User: A single tyrosine is the only aromatic residue in the mostly helical site on this target, uncharacterized phycocyanin operon protein Z from Pseudanabaena tenuis.

The target sequence: MSIETFFQQLKHPNPNVRNQGMWGIADNYDAEVINRLMALLDEEDTTYRRAAVKTLGAIGHASVTPLVAALLNSDNMTVRSSAAKALAQVVICHPDEPLSEEGVQGLKAALQDPNPVVNIASVMAMGEIGAPVVHLLIEALQTTENPALAVSLVNAIASTGDSRGIDVLQAIINDEAADSYVRETATSAISRLEMVAGFKRN

The starting minibinder, 64 residues long: LEELRRRFEDDSRFGFFFRRWLEERRRYRRSGSPESARRFRAITEFLRILYQVKFGEPIDDLDV

Backbone model:
């Protein structure tokens, strides 16, 4: 099959066909293919845009440098949020290869993005990455004054399953000056984190 | 509303926030207090952000 056939498959309404196109591209890419996928990060067709995001993830670590550049430098919030999601997909598709320092630092910087869709997407991407970035999530939670971001950070820390999050969540639960919704979220999240962390110790 | 519920329930984290939104909406509709209005408005805005993050498009049919 040609590269053009694989790109047509990414638009297909059947997810199995889109998945075939995704892996066809991931097995047959070059720099021009990566650039073409990067140009789809603001595609109006949501199905096609999301398929391009997943395909950049399936390509893997070759996508990281252009994704970080888009995350930090694009003036288009859809491009920035799509880039954060694609960085998570790189890790999901390649679990045996840790995300590069460039990728981690890009997501860390994007936590400060002024757009709440982008900064929350970046938090969620770091939650998907998991234990390697839990210290960055904890640091961000301890310094933020934004309750919506704090709620997202609490849930991302719980998603990592890493026991390093337990102390910070307990501190929030016990802080009577903290936002009541943030405290409620931390209460719910700490039970989930302790359960997952218990499984990982075994 | 049922289609929206289905899209949120697909992911347990998102389903959790959708159920919290329903509870806050019920509290606000029941009491009408300024505090319940502030809580409901805050979680509604958070739900709109989460939807846009997950689905890449703004939420159109949220009945507040």
């Amino acid at each position: 099959m040609s590269i053009e056939t694989f790109f047509q498959q990414l638009k297909h309404p059947n997810p199995n066909v889109r998945n075939q196109g995704m892996w066809g591209i991931a097995d047959n890419y070059d720099a021009e293919v990566i650039n073409r996928l990067m140009a789809l990060l603001d595609e109006e067709d949501t199905t096609y845009r999301r398929a391009a995001v997943k395909t950049l993830g399936a390509i893997g670590h070759a996508s990281v440098t252009p994704l970080v550049a888009a995350l930090l430098n694009s003036d288009n919030m859809t491009v920035r949020s799509s880039a954060a999601k694609a960085l998570a997909q790189v890790v999901i598709c390649h679990p045996d290869e840790p995300l590069s320092e460039e990728g981690v630092q890009g997501l860390k910087a994007a936590l400060q993005d002024p757009n709440p869709v982008v900064n929350i997407a970046s938090v969620m991407a770091m939650g998907e990455i998991g234990a390697p970035v839990v210290h960055l999530l904890i640091e961000a939670l301890q310094t933020t004054e934004n309750p919506a971001l704090a709620v997202s950070l609490v849930n991302a820390i719980a998603s990592t399953g890493d026991s390093r999050g337990i102390d910070v969540l307990q501190a929030i639960i016990n802080d009577e000056a903290a936002d009541s919704y943030v405290r409620e979220t931390a209460t719910s999240a700490i039970s989930r984190l302790e359960m997952v962390a218990g499984f990982k110790r075994n | 509303l049922e289609e929206l519920r289905r899209r949120f329930e697909d992911d347990s984290r998102f389903g959790f926030f959708f159920r919290r939104w329903l509870e806050e909406r019920r509290r606000y509709r029941r009491s009408g207090s300024p505090e319940s209005a502030r809580r409901f408005r805050a979680i509604t805005e958070f739900l709109r952000i989460l939807y846009q993050v997950k689905f890449g498009e703004p939420i159109d049919d949220l009945d507040v």

Advisor: Every structure and effect I describe is a computed prediction, unconfirmed by experiment. Each candidate is compared with the parent sequence, meaning the best binder so far.

User: Does G56E weaken or strengthen the binder's grip on the target?

Advisor: Neither, the predicted grip is essentially unchanged. A flexible loop glycine becomes an acid, but neither version can be placed reliably on the target, so there are no contacts to compare. G56 stays.

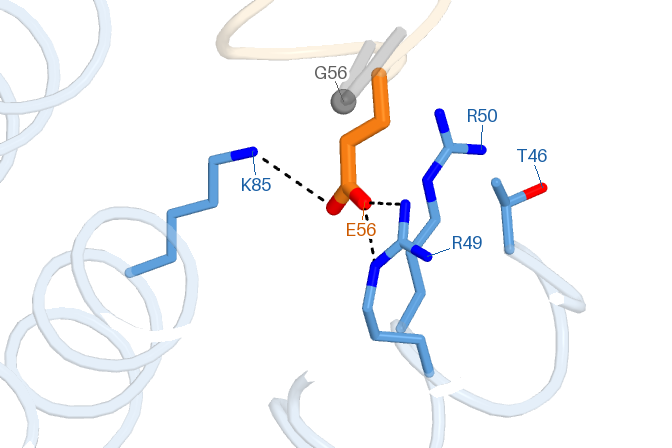
G56E near target T46, R49, R50 and K85, with the old side chain gray, the new one orange and target residues blue. Throughout, dashed lines are the polar contacts of just the one model drawn; the text goes by what most predictions agree on, which may be fewer bonds.

User: What is the expected affinity change for Q52L+V53D?

Advisor: A predicted decrease, so both are dropped. In helix 3, a polar residue turns hydrophobic and its hydrophobic neighbour turns acidic. The binding mode remains uncertain, and neither substitution can be singled out.

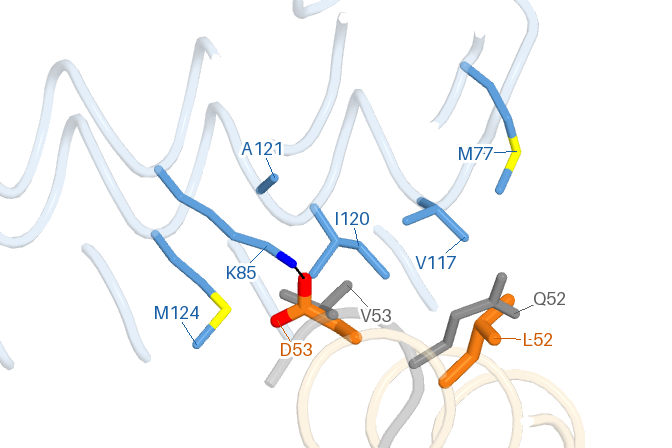
Q52L+V53D with target M77, K85, V117, I120, A121 and M124.

User: Would you expect I49V to destabilise the complex?

Advisor: Yes, the modelled complex is likely destabilised, and I49 stays. Valine is a carbon shorter, which could cost helix 3 some packing, though no trustworthy contacts confirm this.

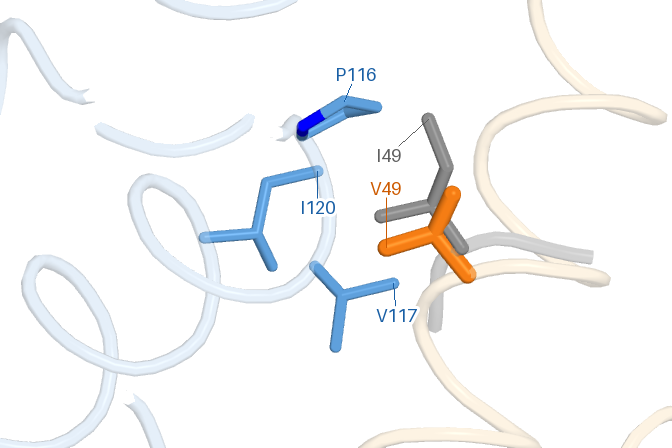
I49V beside target P116, V117 and I120.

User: Judge F17N+E57S: does binding drop?

Advisor: Yes, predicted binding drops, and the parent sequence stands. Helix 2 loses an aromatic ring and a loop loses a negative charge. With the docking still unresolved, the cause is unclear.

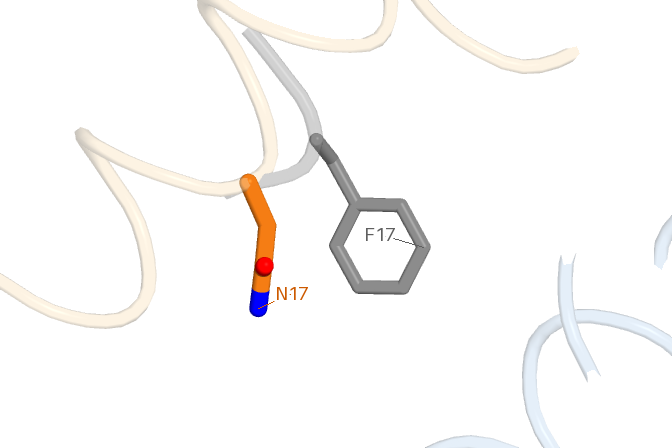
F17N, with the old binder laid onto the new pose and no target residue near enough to draw.

User: Verdict on F46S?

Advisor: Detrimental, by prediction, so it is not kept. Serine removes a large hydrophobic surface from helix 3 and is a poorer helix former. Either could matter, but there is no dependable interface to inspect.

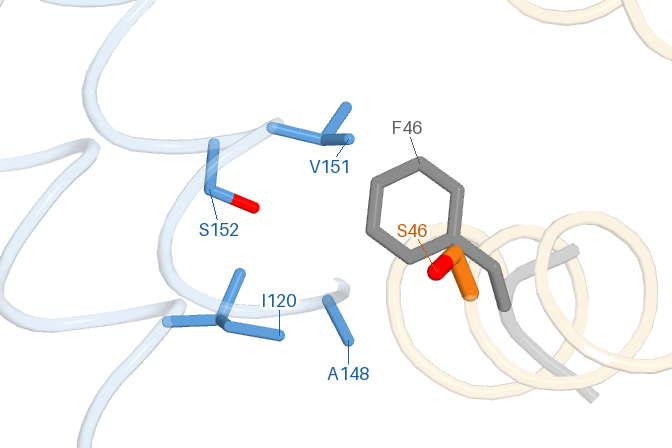
F46S with target I120, A148, V151 and S152.

User: Rate A42L as a modification to binding.

Advisor: Beneficial, most likely, with a large predicted gain. The binder now takes a well-defined position, where L42 in helix 3 rests against target P147, A148 and the site's tyrosine, Y181. Leucine plausibly spans a nonpolar patch that alanine is too short to cover. This candidate becomes the parent sequence.

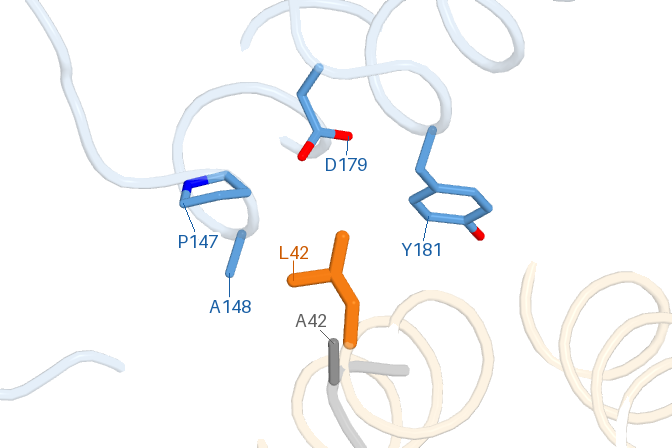
A42L among target P147, A148, D179 and Y181.

User: Does R20A weaken or strengthen the grip?

Advisor: Neither, the modelled grip is about the same. R20 in helix 2 lies against target Y181, which alanine only grazes. Elsewhere, binder L42 gains packing with target A148, and binder E57 leaves target T46. The arginine's contact seems dispensable, but the substitution is not adopted.

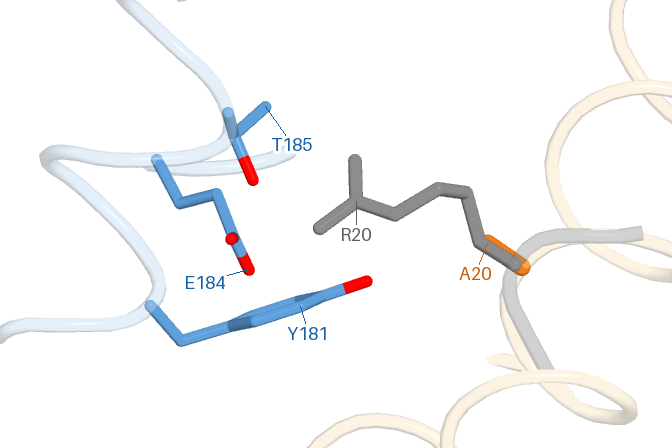
R20A near target Y181, E184 and T185.

User: What is the expected affinity change for R39K+I43Y?

Advisor: None to speak of is predicted. In helix 3, K39 preserves the salt bridge to target E184 but gives up target Y181. Y43 still meets that ring and adds a hydrogen bond to E184. Other contacts form too, but binder R20 and E24 lose target Y181, and binder R27 loses its bridge to E184. Gains and losses may cancel, and the parent sequence stands.

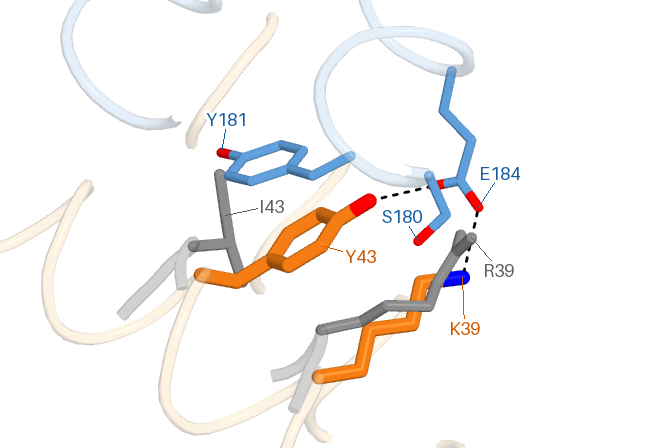
R39K+I43Y with target S180, Y181 and E184.

User: Would you expect I43A+E45H to destabilise the complex?

Advisor: No, the complex is predicted to be greatly stabilised. Both positions are in helix 3. A43 touches target Y181 as isoleucine does, and H45 brushes target A148, whereas glutamate has no lasting partner. Binder R39 gains hydrogen bonds to target S180, and binder F17 reaches target T185. A smaller residue at 43 may let the helices settle closer, but the two substitutions are not separated. Both carry forward.

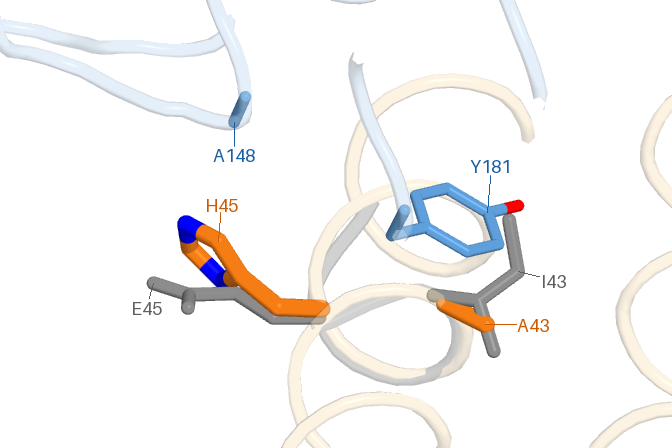
I43A+E45H beside target A148 and Y181.

User: Judge F46L+K54V: does binding drop?

Advisor: No, predicted binding holds steady. L46 keeps target A148 and V151, trading I120 and S152 for Y181. V54 retains the hydrogen bond to target R50, which uses the binder's backbone and so needs no lysine. Helix 2 gains contact with target M124 but loses packing at T185 and S188. The exchange looks even, and the pair is not adopted.

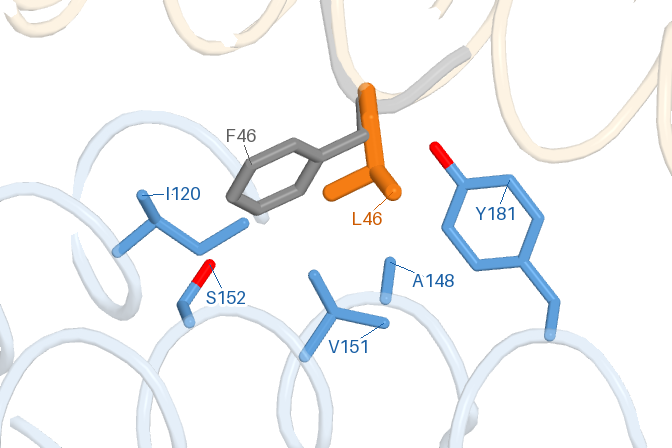
F46L with target I120, A148, V151, S152 and Y181.

User: Verdict on F14I+K54R?

Advisor: Slightly detrimental in the prediction, so neither is kept. F14 in helix 2 leans on target M124, a contact isoleucine fails to hold. R54 loses the backbone hydrogen bond to target R50 and brings its positive charge close to that arginine. Lost packing or repulsion could each explain the dip.

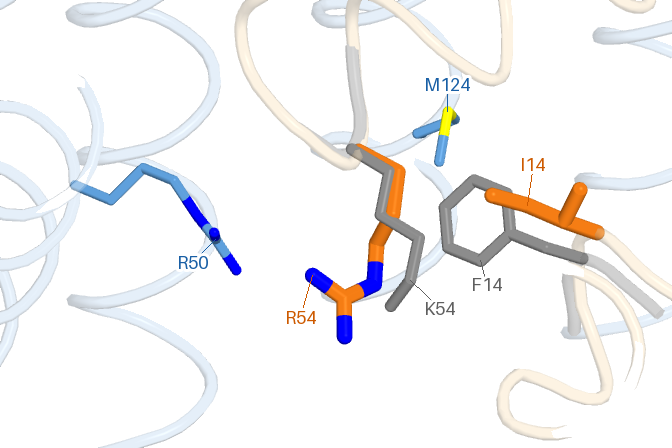
F14I+K54R with target R50 and M124.

User: Rate V53D alone as a modification to binding.

Advisor: Harmful, most likely, with a large predicted loss. V53 in helix 3 nestles among target K85, V117, A121 and M124, and its backbone hydrogen-bonds to K85. With aspartate, the binder no longer docks convincingly. Burying a charge on this largely nonpolar patch probably costs more than the nearby lysine repays, which may also explain Q52L+V53D. Valine stays.

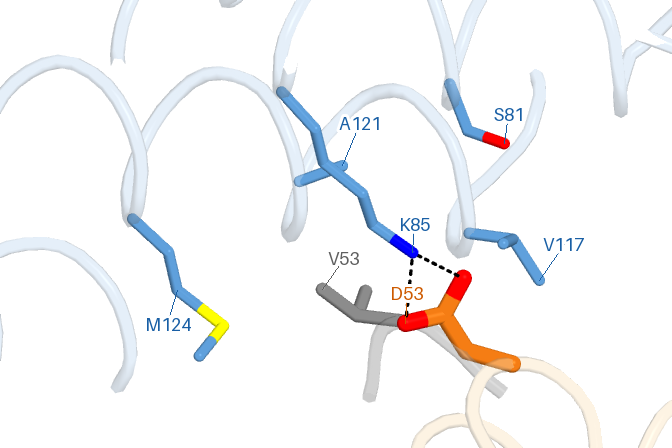
V53D among target S81, K85, V117, A121 and M124.

User: Does F17Y+F46L weaken or strengthen the grip?

Advisor: It strengthens the predicted grip. F17 in helix 2 sits against target V151, N155 and T185, whereas Y17 hydrogen-bonds to N155. L46 again trades target I120 and S152 for Y181, and binder L50 picks up I120. Since F46L is neutral alongside K54V, the tyrosine's hydroxyl is a tempting explanation, but no candidate isolates it. Both join the parent sequence.

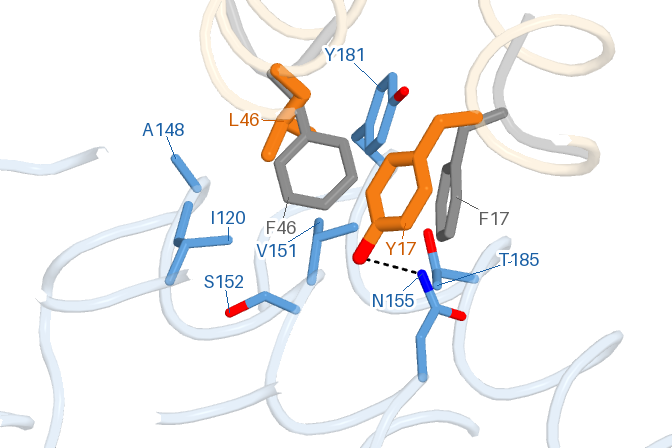
F17Y+F46L with target I120, A148, V151, S152, N155, Y181 and T185.

User: What is the expected affinity change for E24Y+R39Y?

Advisor: A computed decrease, so the pair is dropped. Y24 in helix 2 removes an acid near target E184, and Y39 preserves the hydrogen bonds to target S180. However, the salt bridge from binder R39 to E184 disappears, and binder R20 loses contacts with target Y181 and E184. Two added rings may crowd a region better served by charge pairing.

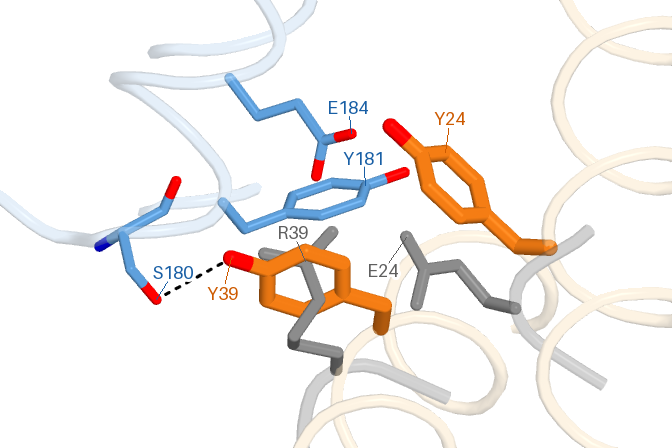
E24Y+R39Y beside target S180, Y181 and E184.

User: Would you expect F16Y+R20A to destabilise the complex?

Advisor: No, modelled stability likely stays the same. In helix 2, F16 touches target N155, and Y16 extends this to T185 and R192. A20 forfeits arginine's salt bridge to target E184 and its hydrogen bonds to T185 and the Y181 backbone. These changes may offset each other, or both may matter little. The parent sequence stands.

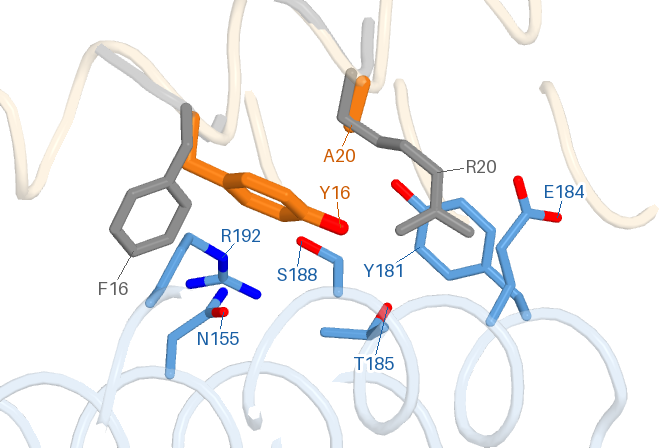
F16Y+R20A with target N155, Y181, E184, T185, S188 and R192.

User: Judge F16L: does binding drop?

Advisor: No, predicted binding climbs slightly, and L16 carries forward. Phenylalanine rests on target N155, while leucine only skims N155 and R192, so the contacts do not explain the gain. Leucine's stronger preference for helices might contribute.

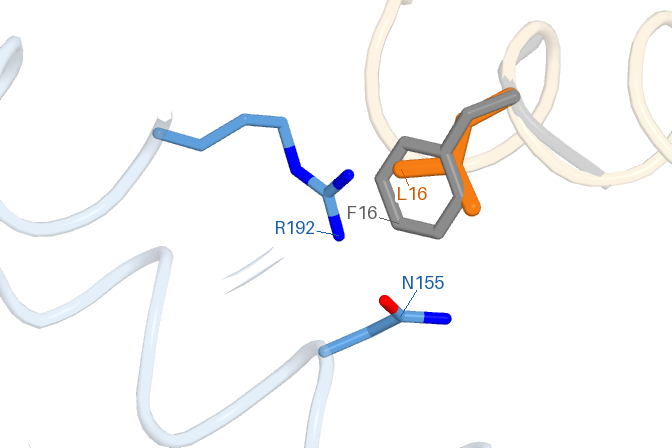
F16L near target N155 and R192.

User: Verdict on S12P+L50V?

Advisor: Detrimental, as modelled, and neither is kept. L50 in helix 3 covers target I120 and M124, but valine reaches only M124, and binder V53 loses its hydrogen bond to target K85. Position 12 has no stable target contact either way, though proline could distort helix 2. Either substitution could be responsible.

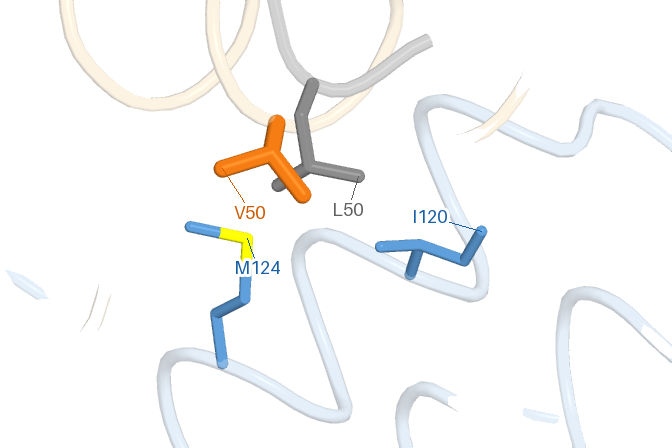
L50V beside target I120 and M124.

User: Rate R6A+R20A as a modification to binding.

Advisor: Slightly harmful, most likely, according to the prediction, so the pair is dropped. Position 6 in helix 1 holds no target contact with either side chain. A20 loses arginine's polar network around target Y181, E184 and T185, while binder A43 and L46 slip off Y181. Looser packing around that ring may account for the small cost.

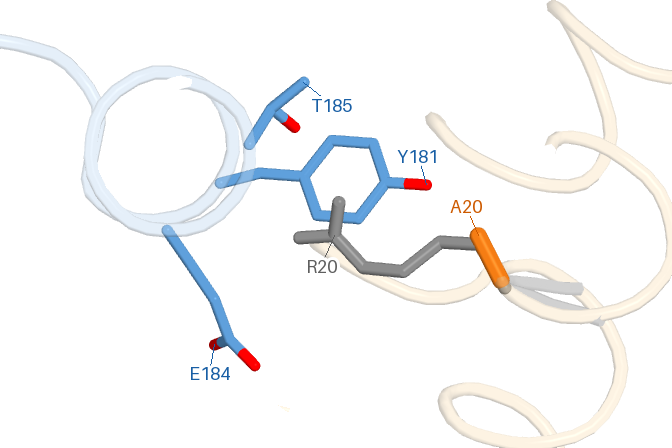
R20A with target Y181, E184 and T185.

User: Does R20A alone weaken or strengthen the grip of the current parent sequence?

Advisor: Neither, the predicted grip is essentially unchanged, and R20 stays. The same polar network vanishes and binder L46 leaves target Y181, but binder A43 stays on it. The dip with R6A+R20A therefore seems to come from R6A or from the combination. A side chain can make many contacts yet add little, perhaps because ordering it and stripping away its water offset the benefit.

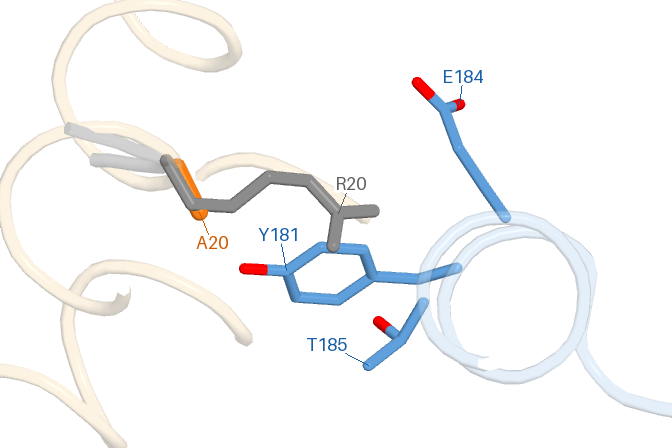
R20A beside target Y181, E184 and T185.

User: Which design comes out best overall?

Advisor: The one carrying F16L+F17Y+A42L+I43A+E45H+F46L. It is predicted to bind far better than the start, with a confidently modelled interface.

Its sequence: LEELRRRFEDDSRFGLYFRRWLEERRRYRRSGSPESARRFRLATHLLRILYQVKFGEPIDDLDV

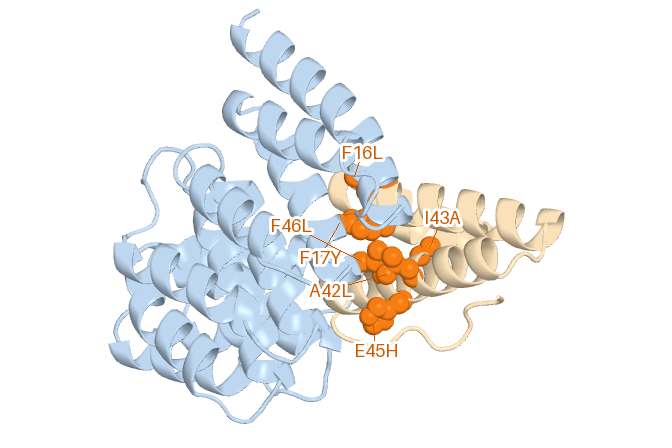
The whole final complex, with the target pale blue, the binder pale orange and side chains that differ from the start as orange spheres.

User: What does this target want from a binder?

Advisor: The predictions favor a hydrophobic stripe along helix 3. The clearest evidence is for leucine at 42, against target P147, A148 and Y181, and a nonpolar residue such as valine at 53, against target V117 and A121. Between them, binder L46 covers target A148, V151 and Y181, binder I49 covers P116, V117 and I120, and binder L50 covers I120 and M124. A small A43 is favored together with H45, and L46 together with Y17, which hydrogen-bonds to target N155. In helix 2, F14 supplies a ring for target M124, and leucine has a slight edge at 16.

At the polar edge, the favored design pairs binder R27 and R39 with target E184, and binder R38 with target D179, while binder R20 appears replaceable. The predictions argue most strongly against aspartate at 53, and also against serine at 46, shortening 49 to valine, and placing tyrosines at both 24 and 39.